User: I want a nanobody against a patch of ribonuclease VapC from unclassified Halobacteriales. The patch is awkward: its helices offer greasy side chains to bury, but arginines and acids sit close around them, so a binder has to deal with both kinds of surface at once. I number residues sequentially along each chain.
Target, ribonuclease VapC: MKLLLDTNTLIASISEQNAAAERLLDADHDFCVALLSLMELRTVLTKKKQLEQSRVEQIIDGIAARTDVYALEREDALRAYRRQTDTLLYPIDCLLFSLADGIDAELVTFDTELQDAGAVAPGAVS
Starting nanobody: QVQLVESGGGLVQVGGSLRLSCVVSGSIDSLDLLGWYRQAPGKRREMVADILGYAFTKYAGSVKGRFTISRDNAKKTSYLQMNNVKPEDTGVYYCRLLGRGDYWGQGTQVTVSS

Predicted starting complex, target first:
Amino acid sequence: MKLLLDTNTLIASISEQNAAAERLLDADHDFCVALLSLMELRTVLTKKKQLEQSRVEQIIDGIAARTDVYALEREDALRAYRRQTDTLLYPIDCLLFSLADGIDAELVTFDTELQDAGAVAPGAVS
Amino acid sequence: QVQLVESGGGLVQVGGSLRLSCVVSGSIDSLDLLGWYRQAPGKRREMVADILGYAFTKYAGSVKGRFTISRDNAKKTSYLQMNNVKPEDTGVYYCRLLGRGDYWGQGTQVTVSS
Repeated sequence: MKLLLDTNTLIASISEQNAAAERLLDADHDFCVALLSLMELRTVLTKKKQLEQSRVEQIIDGIAARTDVYALEREDALRAYRRQTDTLLYPIDCLLFSLADGIDAELVTFDTELQDAGAVAPGAVS
Repeated sequence: QVQLVESGGGLVQVGGSLRLSCVVSGSIDSLDLLGWYRQAPGKRREMVADILGYAFTKYAGSVKGRFTISRDNAKKTSYLQMNNVKPEDTGVYYCRLLGRGDYWGQGTQVTVSS
């Protein structure tokens, strides 16, 4: 399957011992990451984890080497705008759903609000 | 200062199994990249498997489905479970830690015989 991983799933995969993330990433799927999610991860690692920039760059490069990285395109933003007018989700979450639709991927996340909106929990991926 | 010590290498029959261990004598961060590389005589050292954090694994195509990398940060140890070994798996296996620095073990010999 083609799976779009959000920032929270990336954090769980690299900094937490999480059995669902381990099973997910050990399975034979095509893992995708939004460039936006890598930018968010960089902020979390520098601000919250207080890691040095060179270490953060190594981690980001490592994820990019193991996934397909997608930048948002104009059409993704337009679809996200339409979704946002129909929901109470934050704009960045609507962008992730829109990107997933555009690349024919499932959005995978530990975030329960996003799961309620149609994303798939890491433990529910077959 | 970080030192890596491999163990578990040796002679194994084709189709057999072997478990390599790498003990880190120093600080290990959950965010460190732990890896296993191998080198056959006259060949370049090649990546076999690595794990970024706890779950983000990558395998060389030639070992995918047969080998499994894991880590136990409490024991400061990386493991490589080698199943269904083949003659082409013969070589010196090195563990690697990439974090605040780039560290390598001294290597352990794995020899696959028929």
What holds the starting complex together?

Reply: First, a caution: the structures and the outcomes are both computed, not measured. In the starting model, CDR1 places the binder's Leu31 on the target's Ile14, Ser15, Leu51 and Ile59, while the binder's Asp29 and Asp32 form salt bridges with the target's Arg55. In CDR2, Asp50 pairs with the target's Arg66, and Phe56 lies against the target's Leu10, Ile14 and Leu25. CDR3 adds Leu98, which rests on the target's Gln58. This is the first template.

User: Could leucine 31 to tryptophan, in CDR1, boost the binder's affinity for the target?

Reply: Yes, it is predicted to boost binding, and the mutant becomes the template. Trp31 keeps all four of leucine's contacts and adds the target's Ile11 and Leu45. The likely reason is size: a large aromatic side chain covers more of this greasy surface. Nearby, the backbone hydrogen bond of the binder's Tyr54 moves from the target's Ser13 to Ile14.

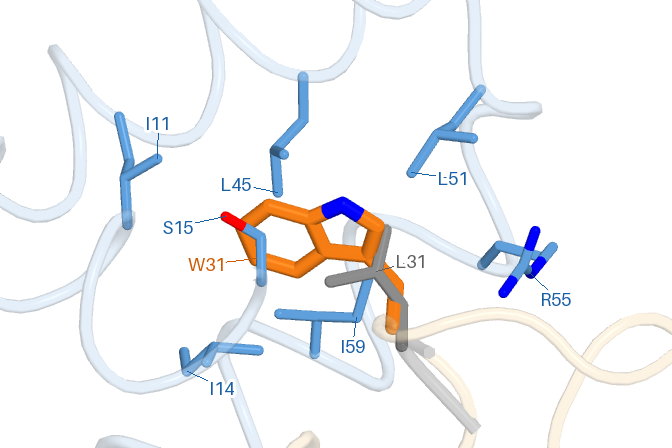
Leucine 31 to tryptophan, with the old side chain in gray, the new one in orange, and the target's Ile11, Ile14, Ser15, Leu45, Leu51, Arg55 and Ile59 in blue. Each close-up shows one of several predicted models, with close polar atoms joined by dashes; some don't hold up in repeat predictions, and the text doesn't count them.

User: Tell me whether the phenylalanine 56 to arginine mutant, in CDR2, gains or loses affinity for the target.

Reply: It loses affinity, by a wide margin in the prediction, so the template stays. Phe56 now touches the target's Leu10, Ile14, Leu25, Ile63, Arg66 and Thr67. Arg56 can't be placed with confidence. A positive charge probably suits neither the greasy residues nor the neighboring Arg66 of the target.

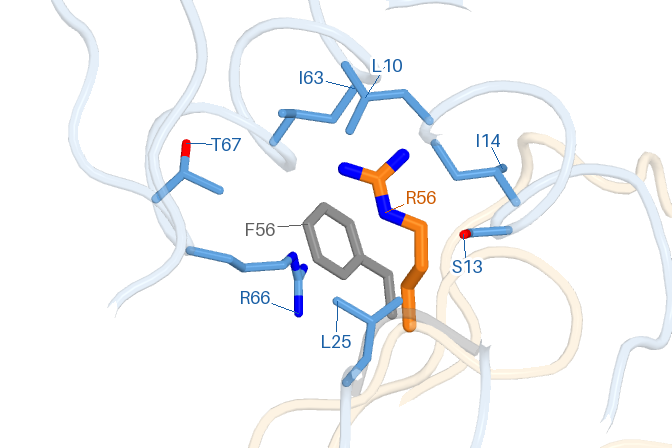
Phenylalanine 56 to arginine, laid onto the earlier design's pose, with the target's Leu10, Ser13, Ile14, Leu25, Ile63, Arg66 and Thr67.

User: What's phenylalanine 56 to tyrosine likely to do to binding?

Reply: The prediction is that it diminishes binding, and heavily; the template is unchanged. The same six target residues surround Phe56 beforehand, and the model gives no reliable position for Tyr56. Tyrosine is aromatic and close to phenylalanine in size, so the contacts don't really explain so large a predicted drop.

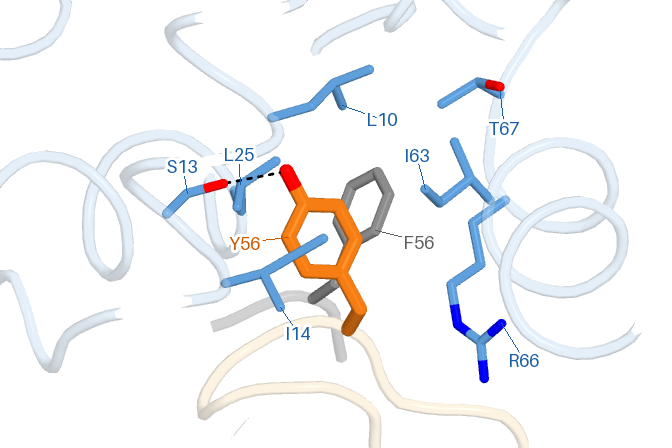
Phenylalanine 56 to tyrosine, with the target's Leu10, Ser13, Ile14, Leu25, Ile63, Arg66 and Thr67.

User: Could aspartate 50 to glutamate, also in CDR2, boost binding?

Reply: No, it is predicted to weaken binding, though less drastically, and the template stands. Asp50 forms a salt bridge with the target's Arg66, and Glu50 forms it too. The binder's Ala55 even gains contact with the target's Leu25. The charge is kept, so the listed contacts don't account for the loss; glutamate's extra length may be a poorer fit.

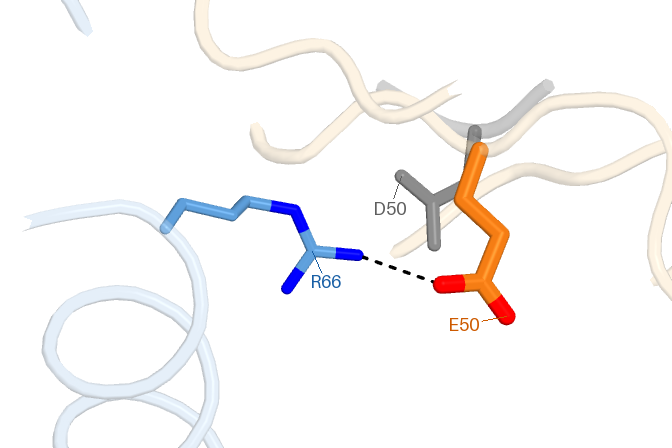
Aspartate 50 to glutamate, with the target's Arg66.

User: Tell me whether the phenylalanine 56 to valine mutant gains or loses affinity.

Reply: It is predicted to lose affinity, again by a lot, and isn't carried forward. Valine is hydrophobic, as this ground seems to ask, but the model can't settle where it goes. It is much smaller than phenylalanine, so it probably can't span the same stretch from the target's Leu10 to Thr67.

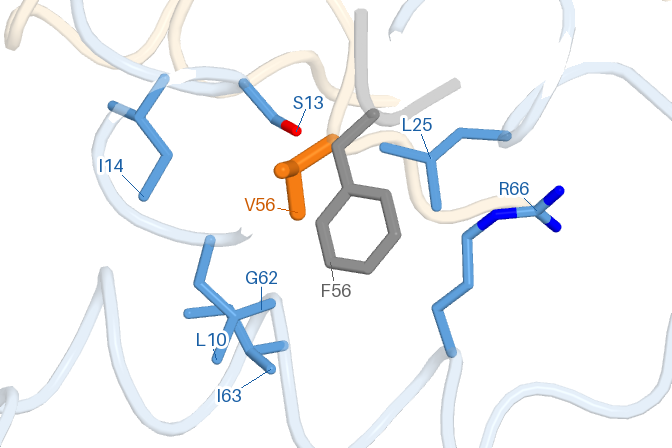
Phenylalanine 56 to valine, with the target's Leu10, Ser13, Ile14, Leu25, Gly62, Ile63 and Arg66.

User: What's glycine 53 to glutamate likely to do? That residue is in CDR2 as well.

Reply: It is expected to diminish binding severely, so the template holds. Gly53 makes only marginal contact with the target's Ile14, and Glu53 has no dependable placement. Glycine has no side chain to accommodate; a long, charged one probably finds no comfortable place here.

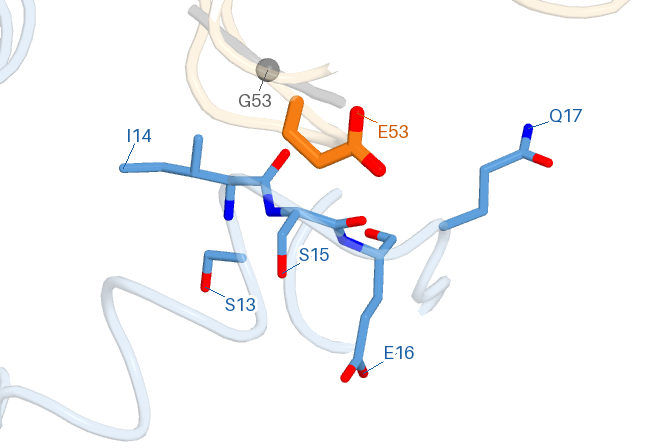
Glycine 53 to glutamate, laid onto the earlier design's pose, with the target's Ser13, Ile14, Ser15, Glu16 and Gln17.

User: Could phenylalanine 56 to alanine boost the binder's affinity?

Reply: No, predicted binding falls by a large amount, and the template remains. Phe56 reaches six target residues, whereas the position of Ala56 is uncertain in the model. Alanine's single methyl group is probably too small to replace that contact.

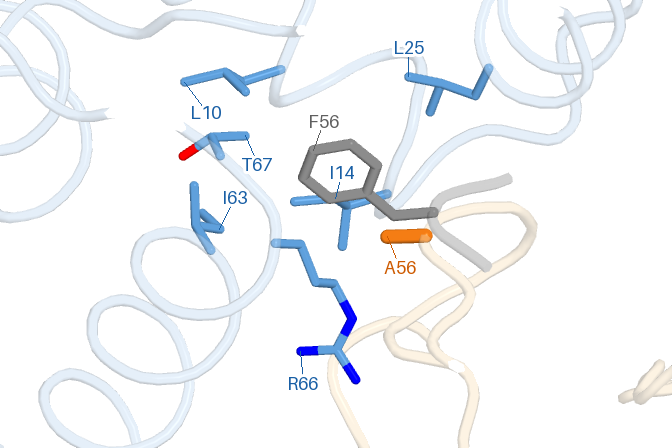
Phenylalanine 56 to alanine, with the target's Leu10, Ile14, Leu25, Ile63, Arg66 and Thr67.

User: Tell me whether phenylalanine 56 to leucine gains or loses affinity.

Reply: Neither; predicted affinity is about level, and the template keeps its phenylalanine. Leu56 gives up the target's Leu10, Ile14, Leu25 and Thr67 but still packs against Ile63 and Arg66, and its backbone hydrogen-bonds to Arg66. The binder's Ala55 picks up Leu25, while Trp31 lets go of Leu51. Leucine is hydrophobic and bulkier than valine or alanine, which may be enough here.

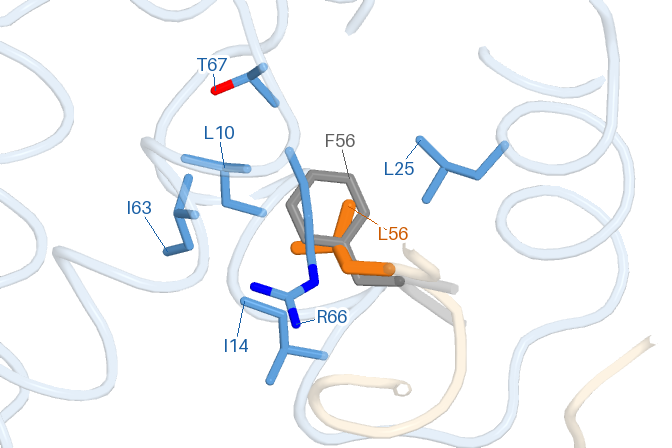
Phenylalanine 56 to leucine, with the target's Leu10, Ile14, Leu25, Ile63, Arg66 and Thr67.

User: What's tyrosine 54 to leucine, in CDR2, likely to do to binding?

Reply: It is predicted to diminish binding greatly, so the template doesn't change. Tyr54 lies along the target's Ser15, Glu16 and Gln17 and shares a backbone hydrogen bond with Ile14. Leu54 loses all of that and touches Glu22 instead. Leucine is smaller and purely greasy, probably a poor match for this polar stretch. Around it, the binder's Trp31 loses the target's Ile11 and Leu52 loses Ile14.

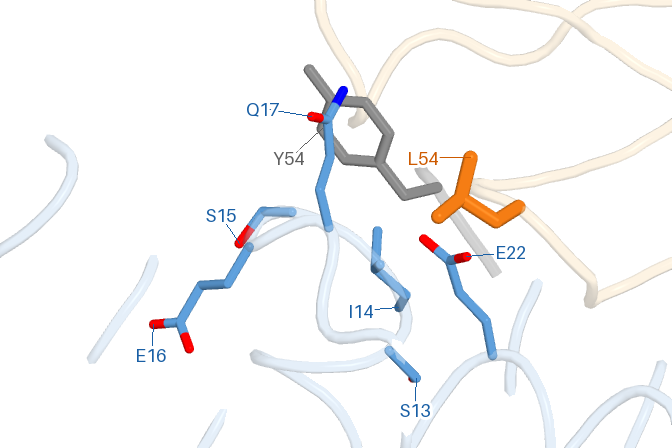
Tyrosine 54 to leucine, with the target's Ser13, Ile14, Ser15, Glu16, Gln17 and Glu22.

User: Could tyrosine 54 to glutamate boost binding?

Reply: No, the prediction is another large loss of binding, and the template stays. The model offers no trustworthy pose for Glu54 in place of tyrosine's contacts. A negative charge is probably unwelcome so near the target's own Glu16.

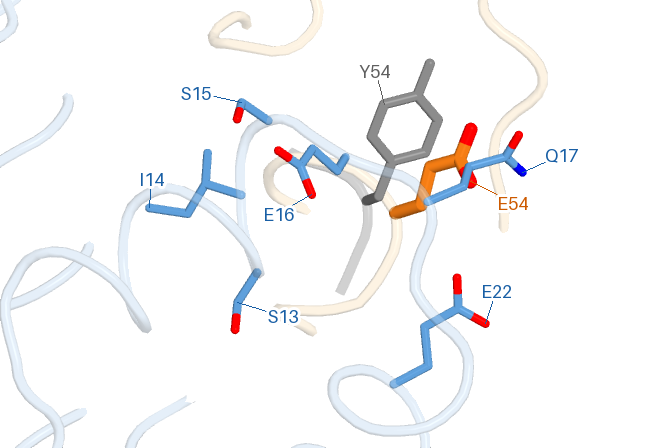
Tyrosine 54 to glutamate, laid onto the earlier design's pose, with the target's Ser13, Ile14, Ser15, Glu16, Gln17 and Glu22.

User: Tell me whether the alanine 55 to glutamine mutant, still in CDR2, gains or loses affinity.

Reply: It is predicted to gain affinity, and it becomes the template, now with Trp31 and Gln55. Ala55 has a backbone hydrogen bond with the target's Ser13 and packs on Ala21 and Glu22. Gln55 keeps the packing, adds Ser13 to it, and its side chain hydrogen-bonds to the backbone of Ser13, Glu16 and Asn18. A polar, uncharged side chain probably suits those exposed backbone groups. The binder's Phe56 pays a little, losing the target's Leu10 and Ile63.

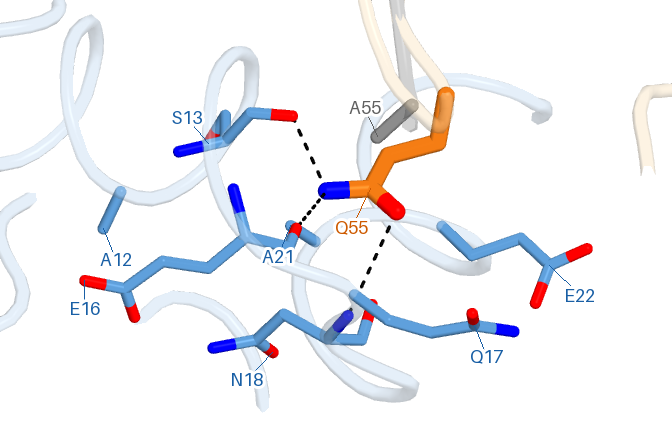
Alanine 55 to glutamine, with the target's Ala12, Ser13, Glu16, Gln17, Asn18, Ala21 and Glu22.

User: What's leucine 98 to tyrosine, in CDR3, likely to do?

Reply: It is expected to diminish binding strongly, so the template is kept. Leu98 packs on the target's Gln58, but Tyr98 hardly meets it. Elsewhere the binder's Gln55 loses its hydrogen bond to the backbone of Ser13, and Lys58 loses the target's Ala65. Tyrosine's added bulk seems to find no partner in this pose.

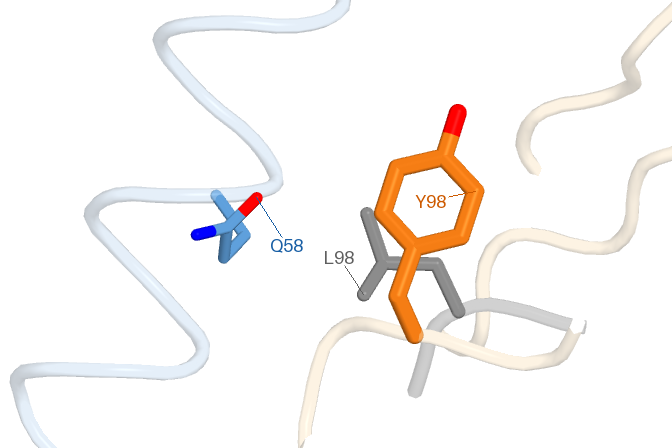
Leucine 98 to tyrosine, with the target's Gln58.

User: Could aspartate 50 to phenylalanine boost the binder's affinity?

Reply: Yes, it is predicted to boost binding, and the template now carries Trp31, Gln55 and Phe50. The salt bridge to the target's Arg66 is gone; Phe50 packs on Gln58, Asp61 and Gly62 instead. An aromatic ring probably uses this surface better than an acid does. The whole pose shifts: the binder's Asp29 loses its salt bridge with Arg55, while the side chain of Ser30 hydrogen-bonds to the backbone of Ile14 and Trp31 hydrogen-bonds to Ser15.

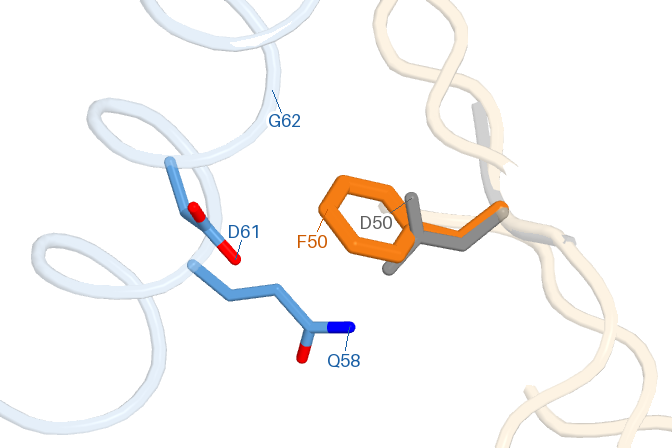
Aspartate 50 to phenylalanine, with the old binder laid onto the new pose and the target's Gln58, Asp61 and Gly62.

User: Tell me whether a double mutant, phenylalanine 50 to asparagine with glycine 99 to serine in CDR3, gains or loses affinity.

Reply: It loses affinity, with a large predicted drop, and neither substitution is kept. Asn50 has no steady contact where Phe50 packed on the target's Gln58, Asp61 and Gly62, probably because it is smaller and polar. Gly99 gives a backbone hydrogen bond to the target's Arg55, which Ser99 loses. The binder's Gln55 also loses its hydrogen bonds to Asp26 and Arg66. The two substitutions came together, so the blame can't be divided.

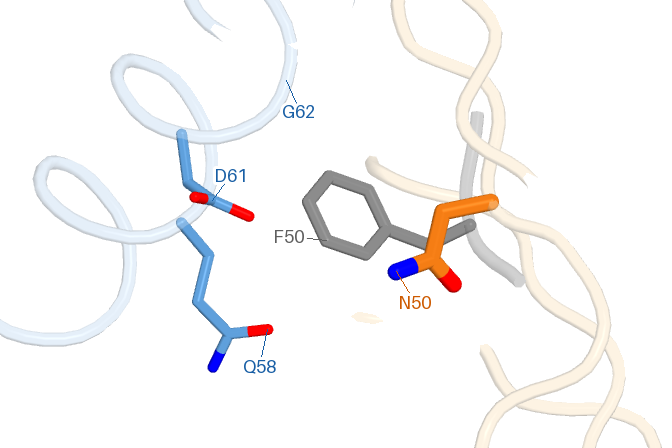
Phenylalanine 50 to asparagine, with the target's Gln58, Asp61 and Gly62.

User: What's the pair serine 30 to methionine, in CDR1, and glycine 99 to tryptophan likely to do?

Reply: The pair is predicted to diminish binding, again by a wide margin, so the template stands. Neither new side chain has a position the model is sure of. Methionine can't replace the hydrogen bond from serine's side chain to the backbone of the target's Ile14, and tryptophan is far bulkier than the glycine whose backbone bonds to Arg55. Either could be at fault.

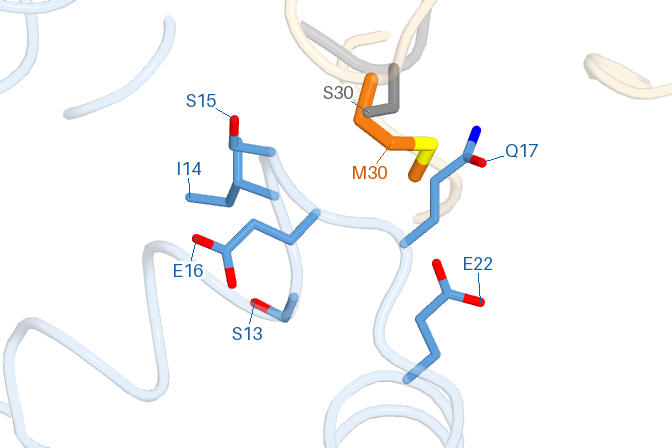
Serine 30 to methionine, with the target's Ser13, Ile14, Ser15, Glu16, Gln17 and Glu22.

User: Could phenylalanine 56 to tyrosine together with leucine 98 to tyrosine boost binding?

Reply: Yes, the pair is predicted to boost binding, and both join the template. Tyr56 leaves the target's Leu10 and Leu25 but keeps Ile14, Ile63 and Arg66, and it adds packing and a hydrogen bond to Ser13. Tyr98 trades Gln58 for Ser54, still packs on Arg55, and hydrogen-bonds to Glu52 and to the backbone of Arg55. Tyrosine's mix of ring and hydroxyl probably suits these mixed surroundings. Each substitution alone was predicted to do badly on an earlier template, so the gain may depend on the pairing, the shifted pose or both.

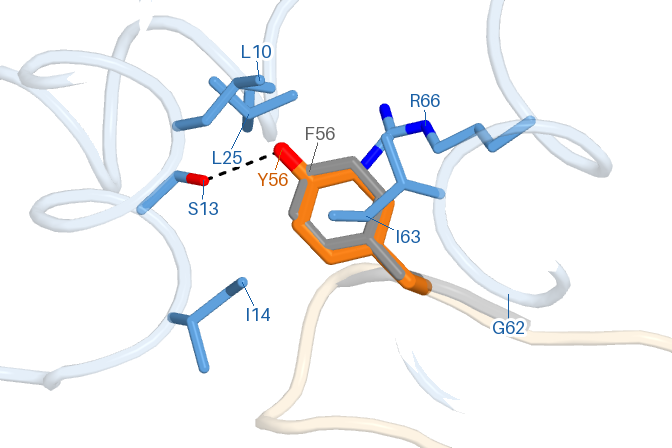
Phenylalanine 56 to tyrosine, with the target's Leu10, Ser13, Ile14, Leu25, Gly62, Ile63 and Arg66.

User: Tell me whether tryptophan 31 to phenylalanine gains or loses affinity.

Reply: It is predicted to lose affinity, a plain loss rather than a drastic one, so Trp31 stays. Phe31 keeps the target's Ile14 and Leu45 and the backbone hydrogen bond to Arg55, and it touches Ser15 and Lys49. It loses Ile11, Ile59 and the side-chain hydrogen bond to Ser15, probably because phenylalanine is smaller and has no polar group.

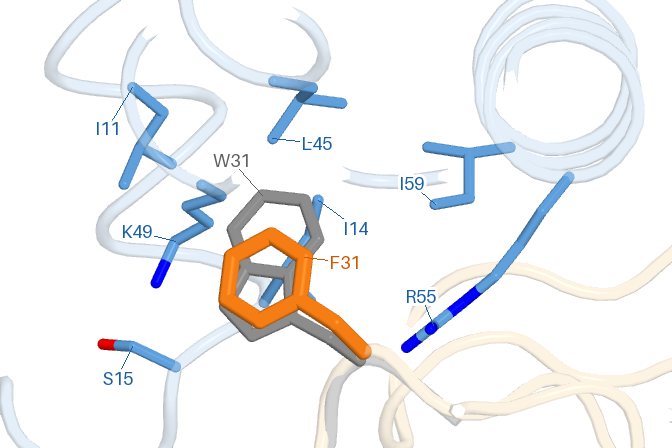
Tryptophan 31 to phenylalanine, with the target's Ile11, Ile14, Ser15, Leu45, Lys49, Arg55 and Ile59.

User: Which design comes out best overall?

Reply: The last template, with Trp31, Phe50, Gln55, Tyr56 and Tyr98. It is predicted to bind far better than the start, through an interface modelled with confidence, though whether it really binds is unknown.
Best design: QVQLVESGGGLVQVGGSLRLSCVVSGSIDSWDLLGWYRQAPGKRREMVAFILGYQYTKYAGSVKGRFTISRDNAKKTSYLQMNNVKPEDTGVYYCRLYGRGDYWGQGTQVTVSS

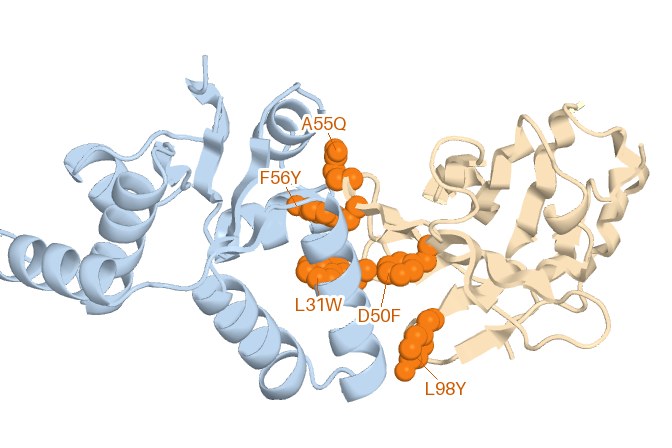
The whole final complex, with the target in pale blue, the binder in pale orange, and the side chains that differ from the start as orange spheres.

User: So what does this target want from a binder?

Reply: The predictions favor broad side chains on the greasy ground, with polar groups where the target can answer them. At binder position 31, tryptophan does better than leucine or phenylalanine, covering the target's Ile11, Ile14, Leu45 and Ile59. At 50, phenylalanine beats aspartate, even at the cost of a salt bridge; glutamate does worse than aspartate, and asparagine does badly in a pair that leaves its own share unclear.

Position 56 needs reach: phenylalanine and leucine come out level, while valine, alanine and arginine do badly. Tyrosine there, like tyrosine at 98, is favored only when the two arrive together on the later template, so treat them as a pair. At 55, glutamine improves on alanine, apparently by finding polar partners. Tyrosine 54 is best left alone, since both leucine and glutamate cost dearly in the predictions.

Avoid glutamate at 53, where glycine sits close to the target. Be wary of replacing Ser30 or Gly99, though those were changed only in combination. Above all, don't count on charge alone: the predictions reward a salt bridge less than a well-filled surface at position 50.